Interviewer: The target is the biotin carboxyl carrier protein of acetyl-CoA carboxylase from an Acidobacteriota bacterium.

Target sequence: MDFDDITRILDLMREHELAEFELERDDFKLRLRKQGPAGDGGDEDVAFAIVKSPIVGTFYRAPEPGAAPYADVGQVVKKGQTLCVIEAMKLMNEITADTDGEVVKVYVENAQSVQYGERLFAIKPR

Starting nanobody, numbered sequentially: QVQLQESGGGLVQPGGSLRLSCAASGSTSNIMSMGWYRQVPGKERELVATIDLTGSTRFADSARGRFTISRGNAKNTVYLQMNNLKPEDTAVYYCWSWSVGGGPTETWGQGTQVTVSS

Predicted complex (target, then binder):
Amino acid sequence: MDFDDITRILDLMREHELAEFELERDDFKLRLRKQGPAGDGGDEDVAFAIVKSPIVGTFYRAPEPGAAPYADVGQVVKKGQTLCVIEAMKLMNEITADTDGEVVKVYVENAQSVQYGERLFAIKPR
Amino acid sequence: QVQLQESGGGLVQPGGSLRLSCAASGSTSNIMSMGWYRQVPGKERELVATIDLTGSTRFADSARGRFTISRGNAKNTVYLQMNNLKPEDTAVYYCWSWSVGGGPTETWGQGTQVTVSS
């Protein structure tokens, strides 16, 4: 596979509006991802406000076992409303919505580690 | 580690009121939720009320409308205001906390007796 072949694949991706192309052969893998305005494979993110972790830590959706999550898919939240808590180095960081909207996706499971900049929620603005 | 100290229990007549207090000490920056459970002899401990670091509260059905829960200025103290007390509210009331950091941990106080009787 040479650069002309790669160029042809890129043209096909553009022509057919493909966001991703994969080809796997014997000892060869090719993966091309088109970086669009909506991000990587962000099929649901084009019109959404993405809430990201400001720190490395542990993600908590609820205050205790058995309690309802602070925010869940389908809920309408207001600016300033608590979405989750991230614990890092024995400090508790309350993460709040920065816009009014409906929570359309939660990317992280309770008690899971998150990195700086990791997506936490997608909110459809009102 | 978190340590919890209850106070405010005692004897009260039916229809009366009591205010329970719980002070947390130790590693209190990790507390996500605090509250109260109660236990009647021969029964399991049951939820009464909790309040979390955001101010959200949970109540058992038996407490809803009669009890309120609040936090002190330092956030390491929680209060349970119990109004219109009934004989069936007689129990040992335990302060409870839920902490994170180094793994989730449940902590209990020693308990304070509440007795509602003539």

Designer: All structures and changes in binding here are computed predictions, not measurements.

Interviewer: The first candidate has N30G and S33G, in the nanobody's CDR1. How does it fare?

Designer: It underperforms the start badly in silico. N30 rests against the target's K90, and S33 hydrogen-bonds to the target's E64. Glycine removes both side chains and may loosen the loop. No reliable binding arrangement emerges, and either swap could be responsible.

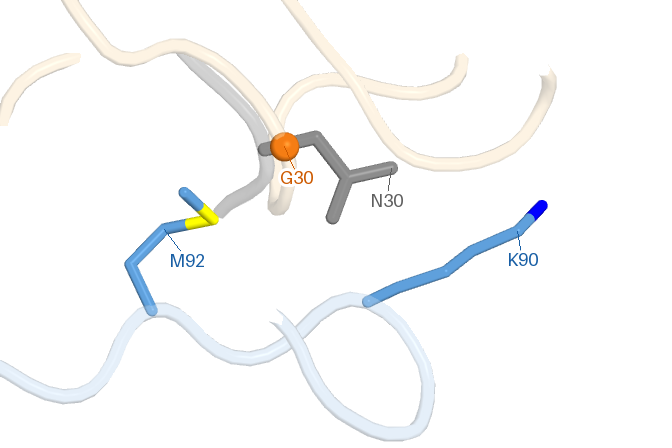
N30G beside target K90 and M92, with the old side chain gray, the new one orange and target residues blue. In every panel, a dashed line is a polar contact in that particular model; the text goes by what most predictions agree on, which may be fewer bonds.

Interviewer: What about T50A with R58F, in CDR2?

Designer: This also underperforms by a wide margin. T50 hydrogen-bonds to target E64, while R58 forms a salt bridge with it and touches target A67. The model cannot place the variant with confidence, plausibly because neither alanine nor phenylalanine offers that carboxylate a polar partner.

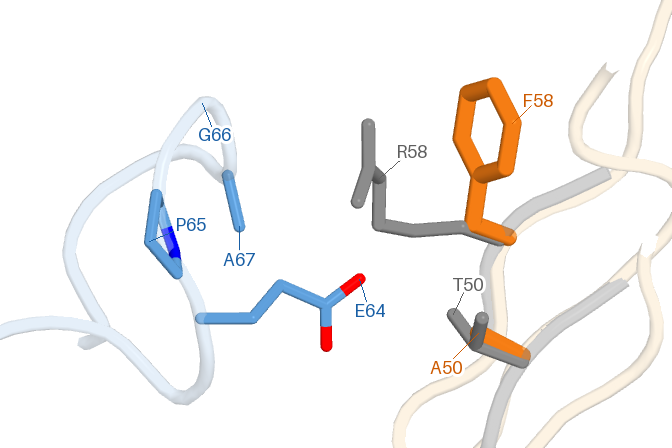
R58F and T50A laid onto the earlier design's pose, near target E64, P65 and A67.

Interviewer: And S29N with S33I, in CDR1?

Designer: The candidate falls far below the running best, and its placement is uncertain. S29 only grazes target K90 and M92. Isoleucine at 33 puts a greasy group where a hydroxyl meets target E64, a likely cost, though S29N may contribute.

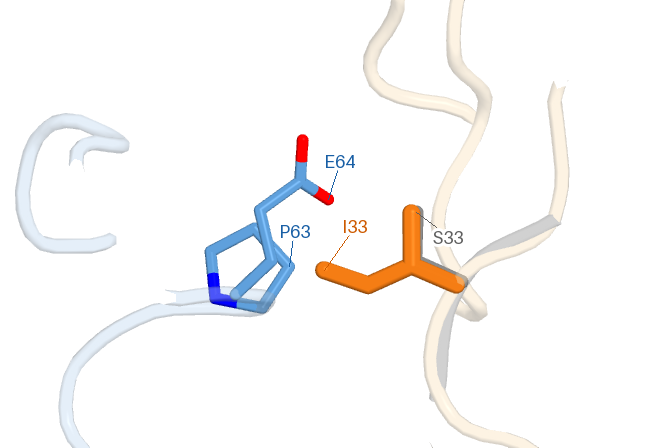
S33I laid onto the earlier design's pose, beside target P63 and E64.

Interviewer: How does S29Y with M32V do?

Designer: It underperforms heavily in silico. M32 lies among the target's Y60, P63, V85 and M92, a hydrophobic patch that valine may be too short to reach. Tyrosine also adds bulk at the interface edge. Without a dependable model of the complex, I cannot separate those effects.

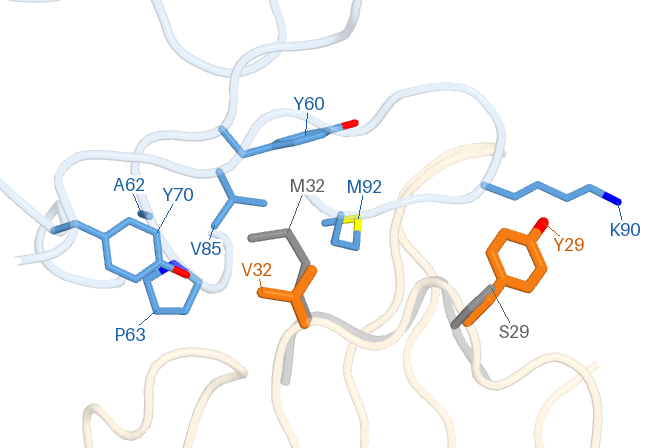
M32V and S29Y, with target residues including Y60, P63, V85, K90 and M92.

Interviewer: What happens with N30V and T54M?

Designer: The pair underperforms. Valine replaces the amide beside target K90, and a long, flexible methionine replaces the CDR2 threonine touching target Y70 and E94. The new contacts are too uncertain to explain the drop.

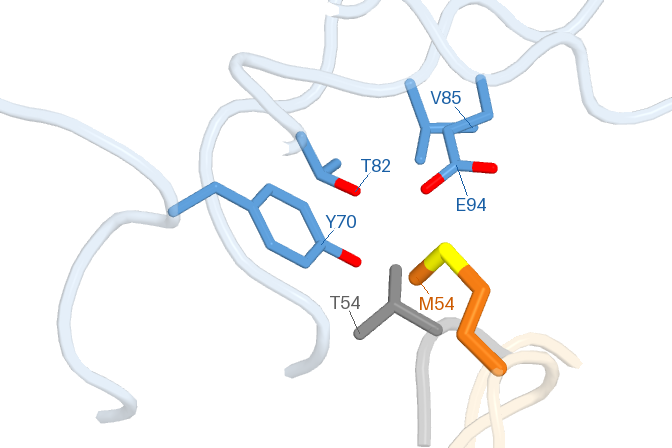
T54M near target Y70, T82, V85 and E94.

Interviewer: And S33G with T54L?

Designer: That underperforms severely, again with no trustworthy placement. Glycine gives up the hydrogen bond to target E64, and leucine changes the shape facing target Y70 and E94. Both candidates containing S33G fare badly, which casts suspicion on it without clearing leucine.

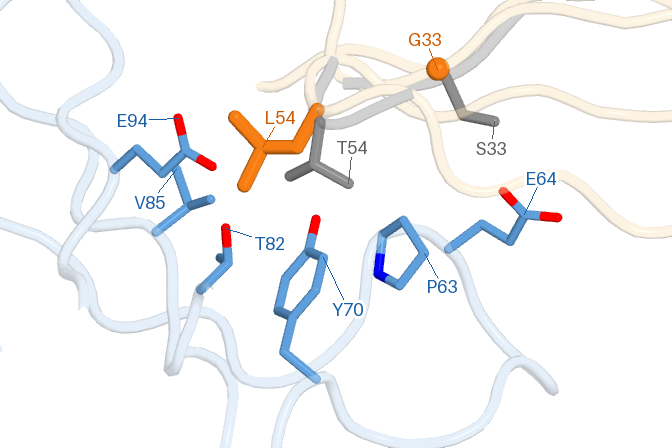
T54L and S33G laid onto the earlier design's pose, near target P63, E64, Y70 and E94.

Interviewer: What does S33T do alone?

Designer: It comes out about level in silico, so the start remains the running best. Threonine keeps a hydroxyl but bonds to the backbone of target P63 instead of to E64. The binder's T50 also loses its bond to E64, and contact with target Y70 passes from T54 to M32. The site seems to tolerate a small hydroxyl side chain with either partner.

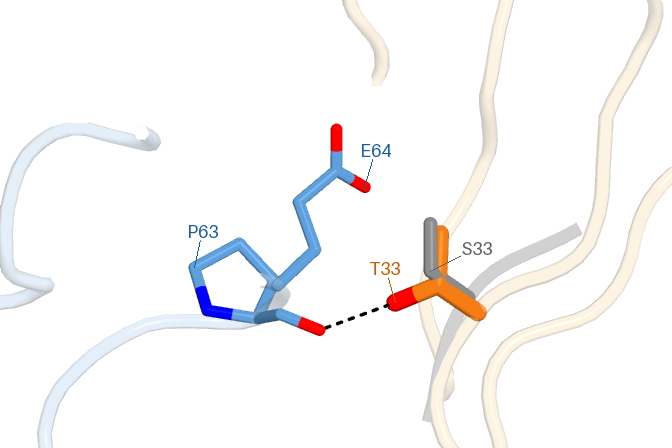
S33T beside target P63 and E64.

Interviewer: And M32I alone?

Designer: It underperforms drastically, leaving no credible pose. Isoleucine is hydrophobic too, but like valine it branches next to the backbone. I infer that fitting among target Y60, P63, V85 and M92 takes methionine's reach and flexibility.

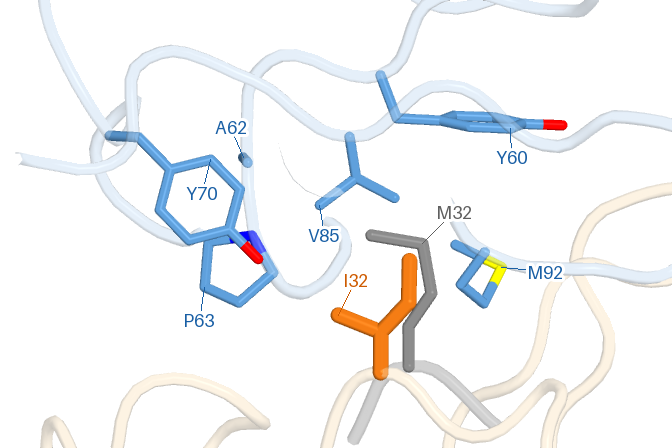
M32I among target residues including Y60, P63, V85 and M92.

Interviewer: How about L53F, in CDR2?

Designer: This one outperforms the start in silico and becomes the running best. Phenylalanine keeps leucine's contacts with target V85 and M92 and extends to E94, although the binder's T54 slips away from target Y70. The broader ring probably covers the hydrophobic surface more fully.

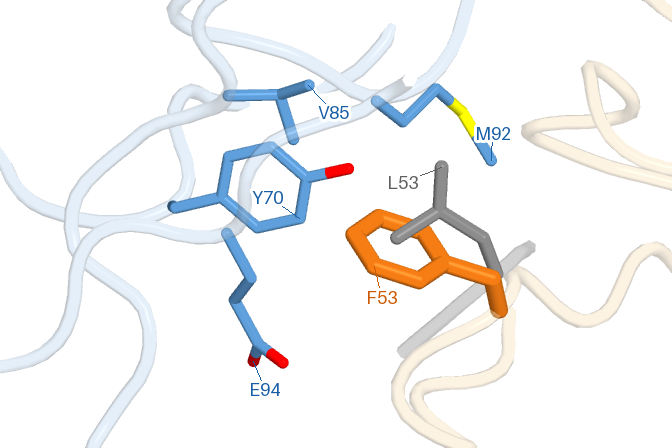
L53F with target Y70, V85, M92 and E94.

Interviewer: On that background, what do T54I and the CDR3 swap W96Y give?

Designer: Together they outperform it, and both carry forward. Where threonine only brushes target Y70, T82 and E94, isoleucine sits firmly against them, perhaps because it adds nonpolar surface while keeping threonine's branching. Y96 touches target E64 more lightly than tryptophan does, while the binder's W98 gains target Y60 and P63, and F53 loses E94. Neither swap can claim the gain alone.

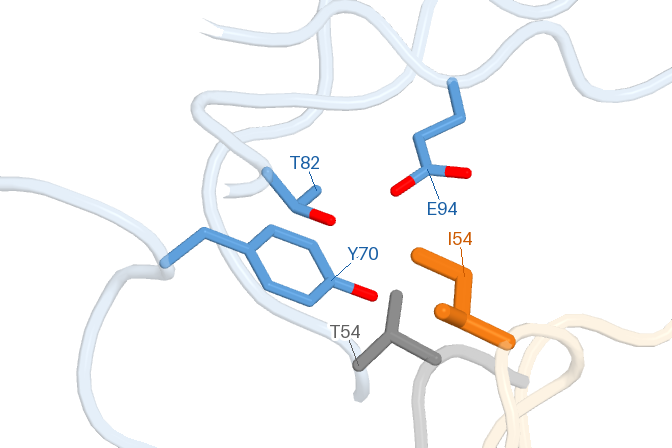
T54I beside target Y70, T82 and E94.

Interviewer: What if F53L restores the leucine?

Designer: The reversal underperforms the running best. Leucine holds on to target M92 but loses V85. Phenylalanine is thus favored in both backgrounds, and since it is no longer against E94 here, coverage of the hydrophobic patch is the likelier reason.

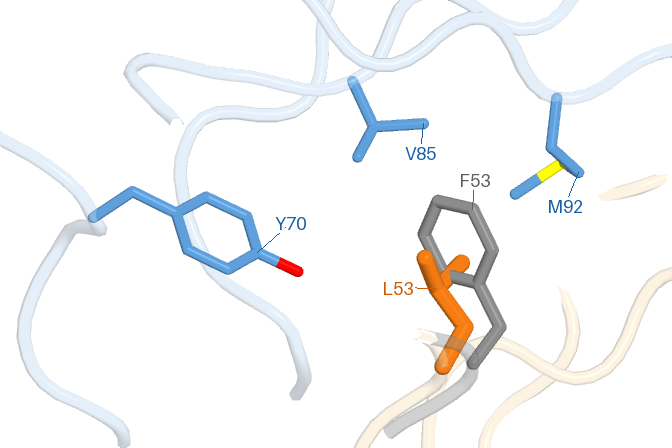
F53L near target Y70, V85 and M92.

Interviewer: And R58D with Y96P?

Designer: In silico it underperforms by a long way, with no convincing complex. Aspartate replaces the salt bridge to target E64 with a like charge. Proline removes a ring near target E64 and P65 and may distort the binder's backbone. Either could be damaging.

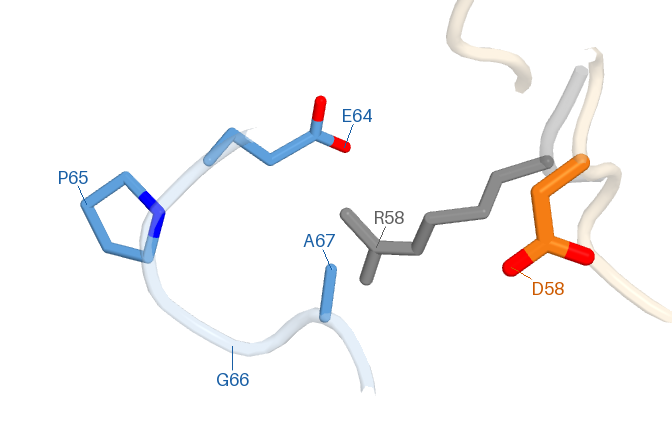
R58D laid onto the earlier design's pose, near target E64, P65 and A67.

Interviewer: How does F53Y fare with G101N, in CDR3?

Designer: The candidate underperforms. Tyrosine still meets target V85 and M92. G101 just skims target E87, whereas asparagine reaches K90, and the binder's N30 gains a hydrogen bond to E87. These contacts do not explain the loss. A hydroxyl near hydrophobic surface or the loss of glycine's flexibility might.

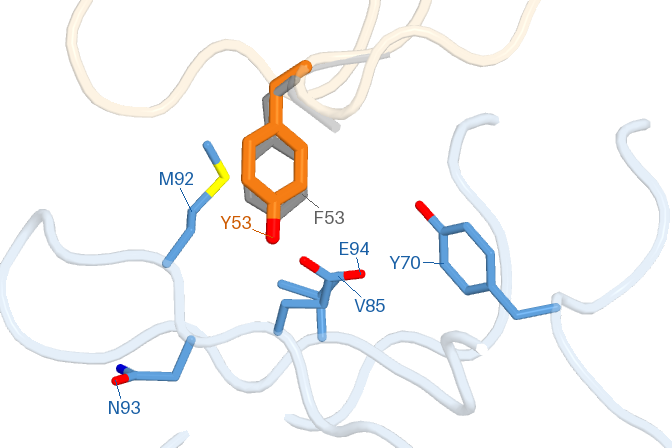
F53Y with target residues including Y70, V85, M92 and E94.

Interviewer: What about S56Q in CDR2 and P104T in CDR3?

Designer: They outperform the running best in silico and join it. S56 has no lasting target contact, but the longer glutamine lies against target Y70 and hydrogen-bonds to T82. T104 settles against target Y60, which proline hardly reaches, and the binder's Y96 closes on target E64. Both sites gain contact, so either or both may help.

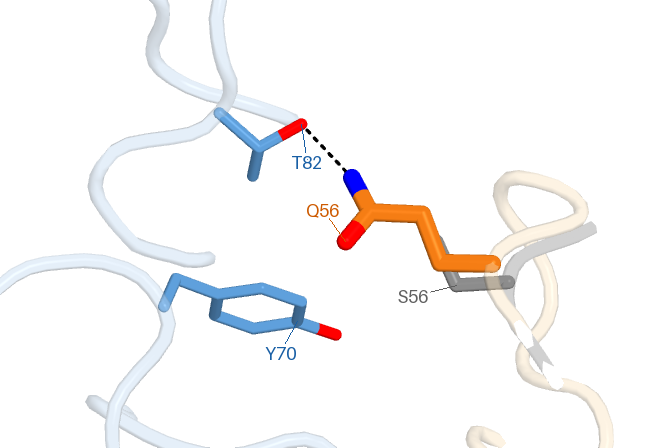
S56Q beside target Y70 and T82.

Interviewer: And S33T with the CDR3 swap S99T?

Designer: This pair outperforms the running best and is kept. T33 again trades serine's bond with target E64 for one to the P63 backbone, while staying against E64. The binder's framework residue Y37 now hydrogen-bonds to that glutamate. Position 99 has no stable target contact before or after. Since S33T alone is neutral earlier, the gain may come from the changed background, an indirect effect of T99, or both.

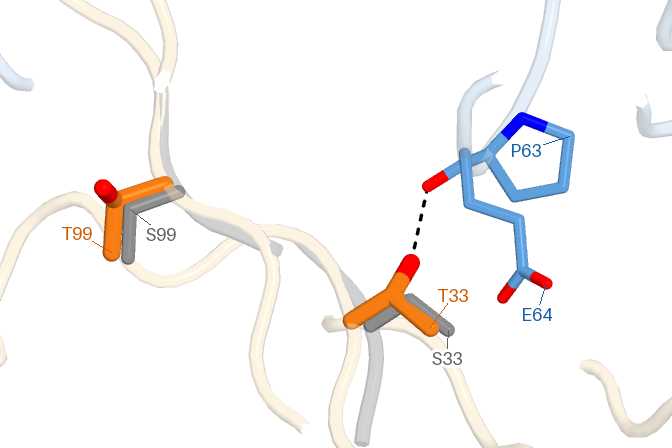
S33T and S99T, with target P63 and E64.

Interviewer: Which design is best overall?

Designer: That one, carrying S33T, L53F, T54I, S56Q, W96Y, S99T and P104T. It far outperforms the start in silico, though confidence in its predicted interface is only moderate.

Final sequence: QVQLQESGGGLVQPGGSLRLSCAASGSTSNIMTMGWYRQVPGKERELVATIDFIGQTRFADSARGRFTISRGNAKNTVYLQMNNLKPEDTAVYYCYSWTVGGGTTETWGQGTQVTVSS

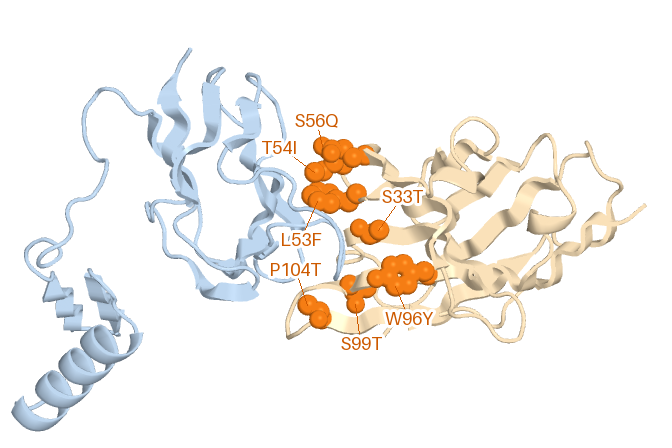
The whole final complex, with the target pale blue, the binder pale orange and side chains that differ from the start as orange spheres.

Interviewer: What does this target want from a binder?

Designer: The predictions favor surrounding target E64 with a positive charge at binder position 58, a hydrogen-bond donor such as Y37, and aromatic rings at 96 and 98. A small hydroxyl side chain suits 33, where it can bond to E64 or the P63 backbone.

They also favor covering the target's hydrophobic surface, with flexible M32 against Y70 and V85, F53 over V85 and M92, and W98 and V100 against Y60. Nearby, I54 by target E94, Q56 bonding to T82 and T104 against Y60 fit well, though each arrives with another swap.

The clearest things to avoid are isoleucine at 32 and leucine in place of F53. Paired swaps also warn, less directly, against valine at 32, glycine or isoleucine at 33, leucine or methionine at 54, tyrosine at 53, and giving up the positive charge at 58.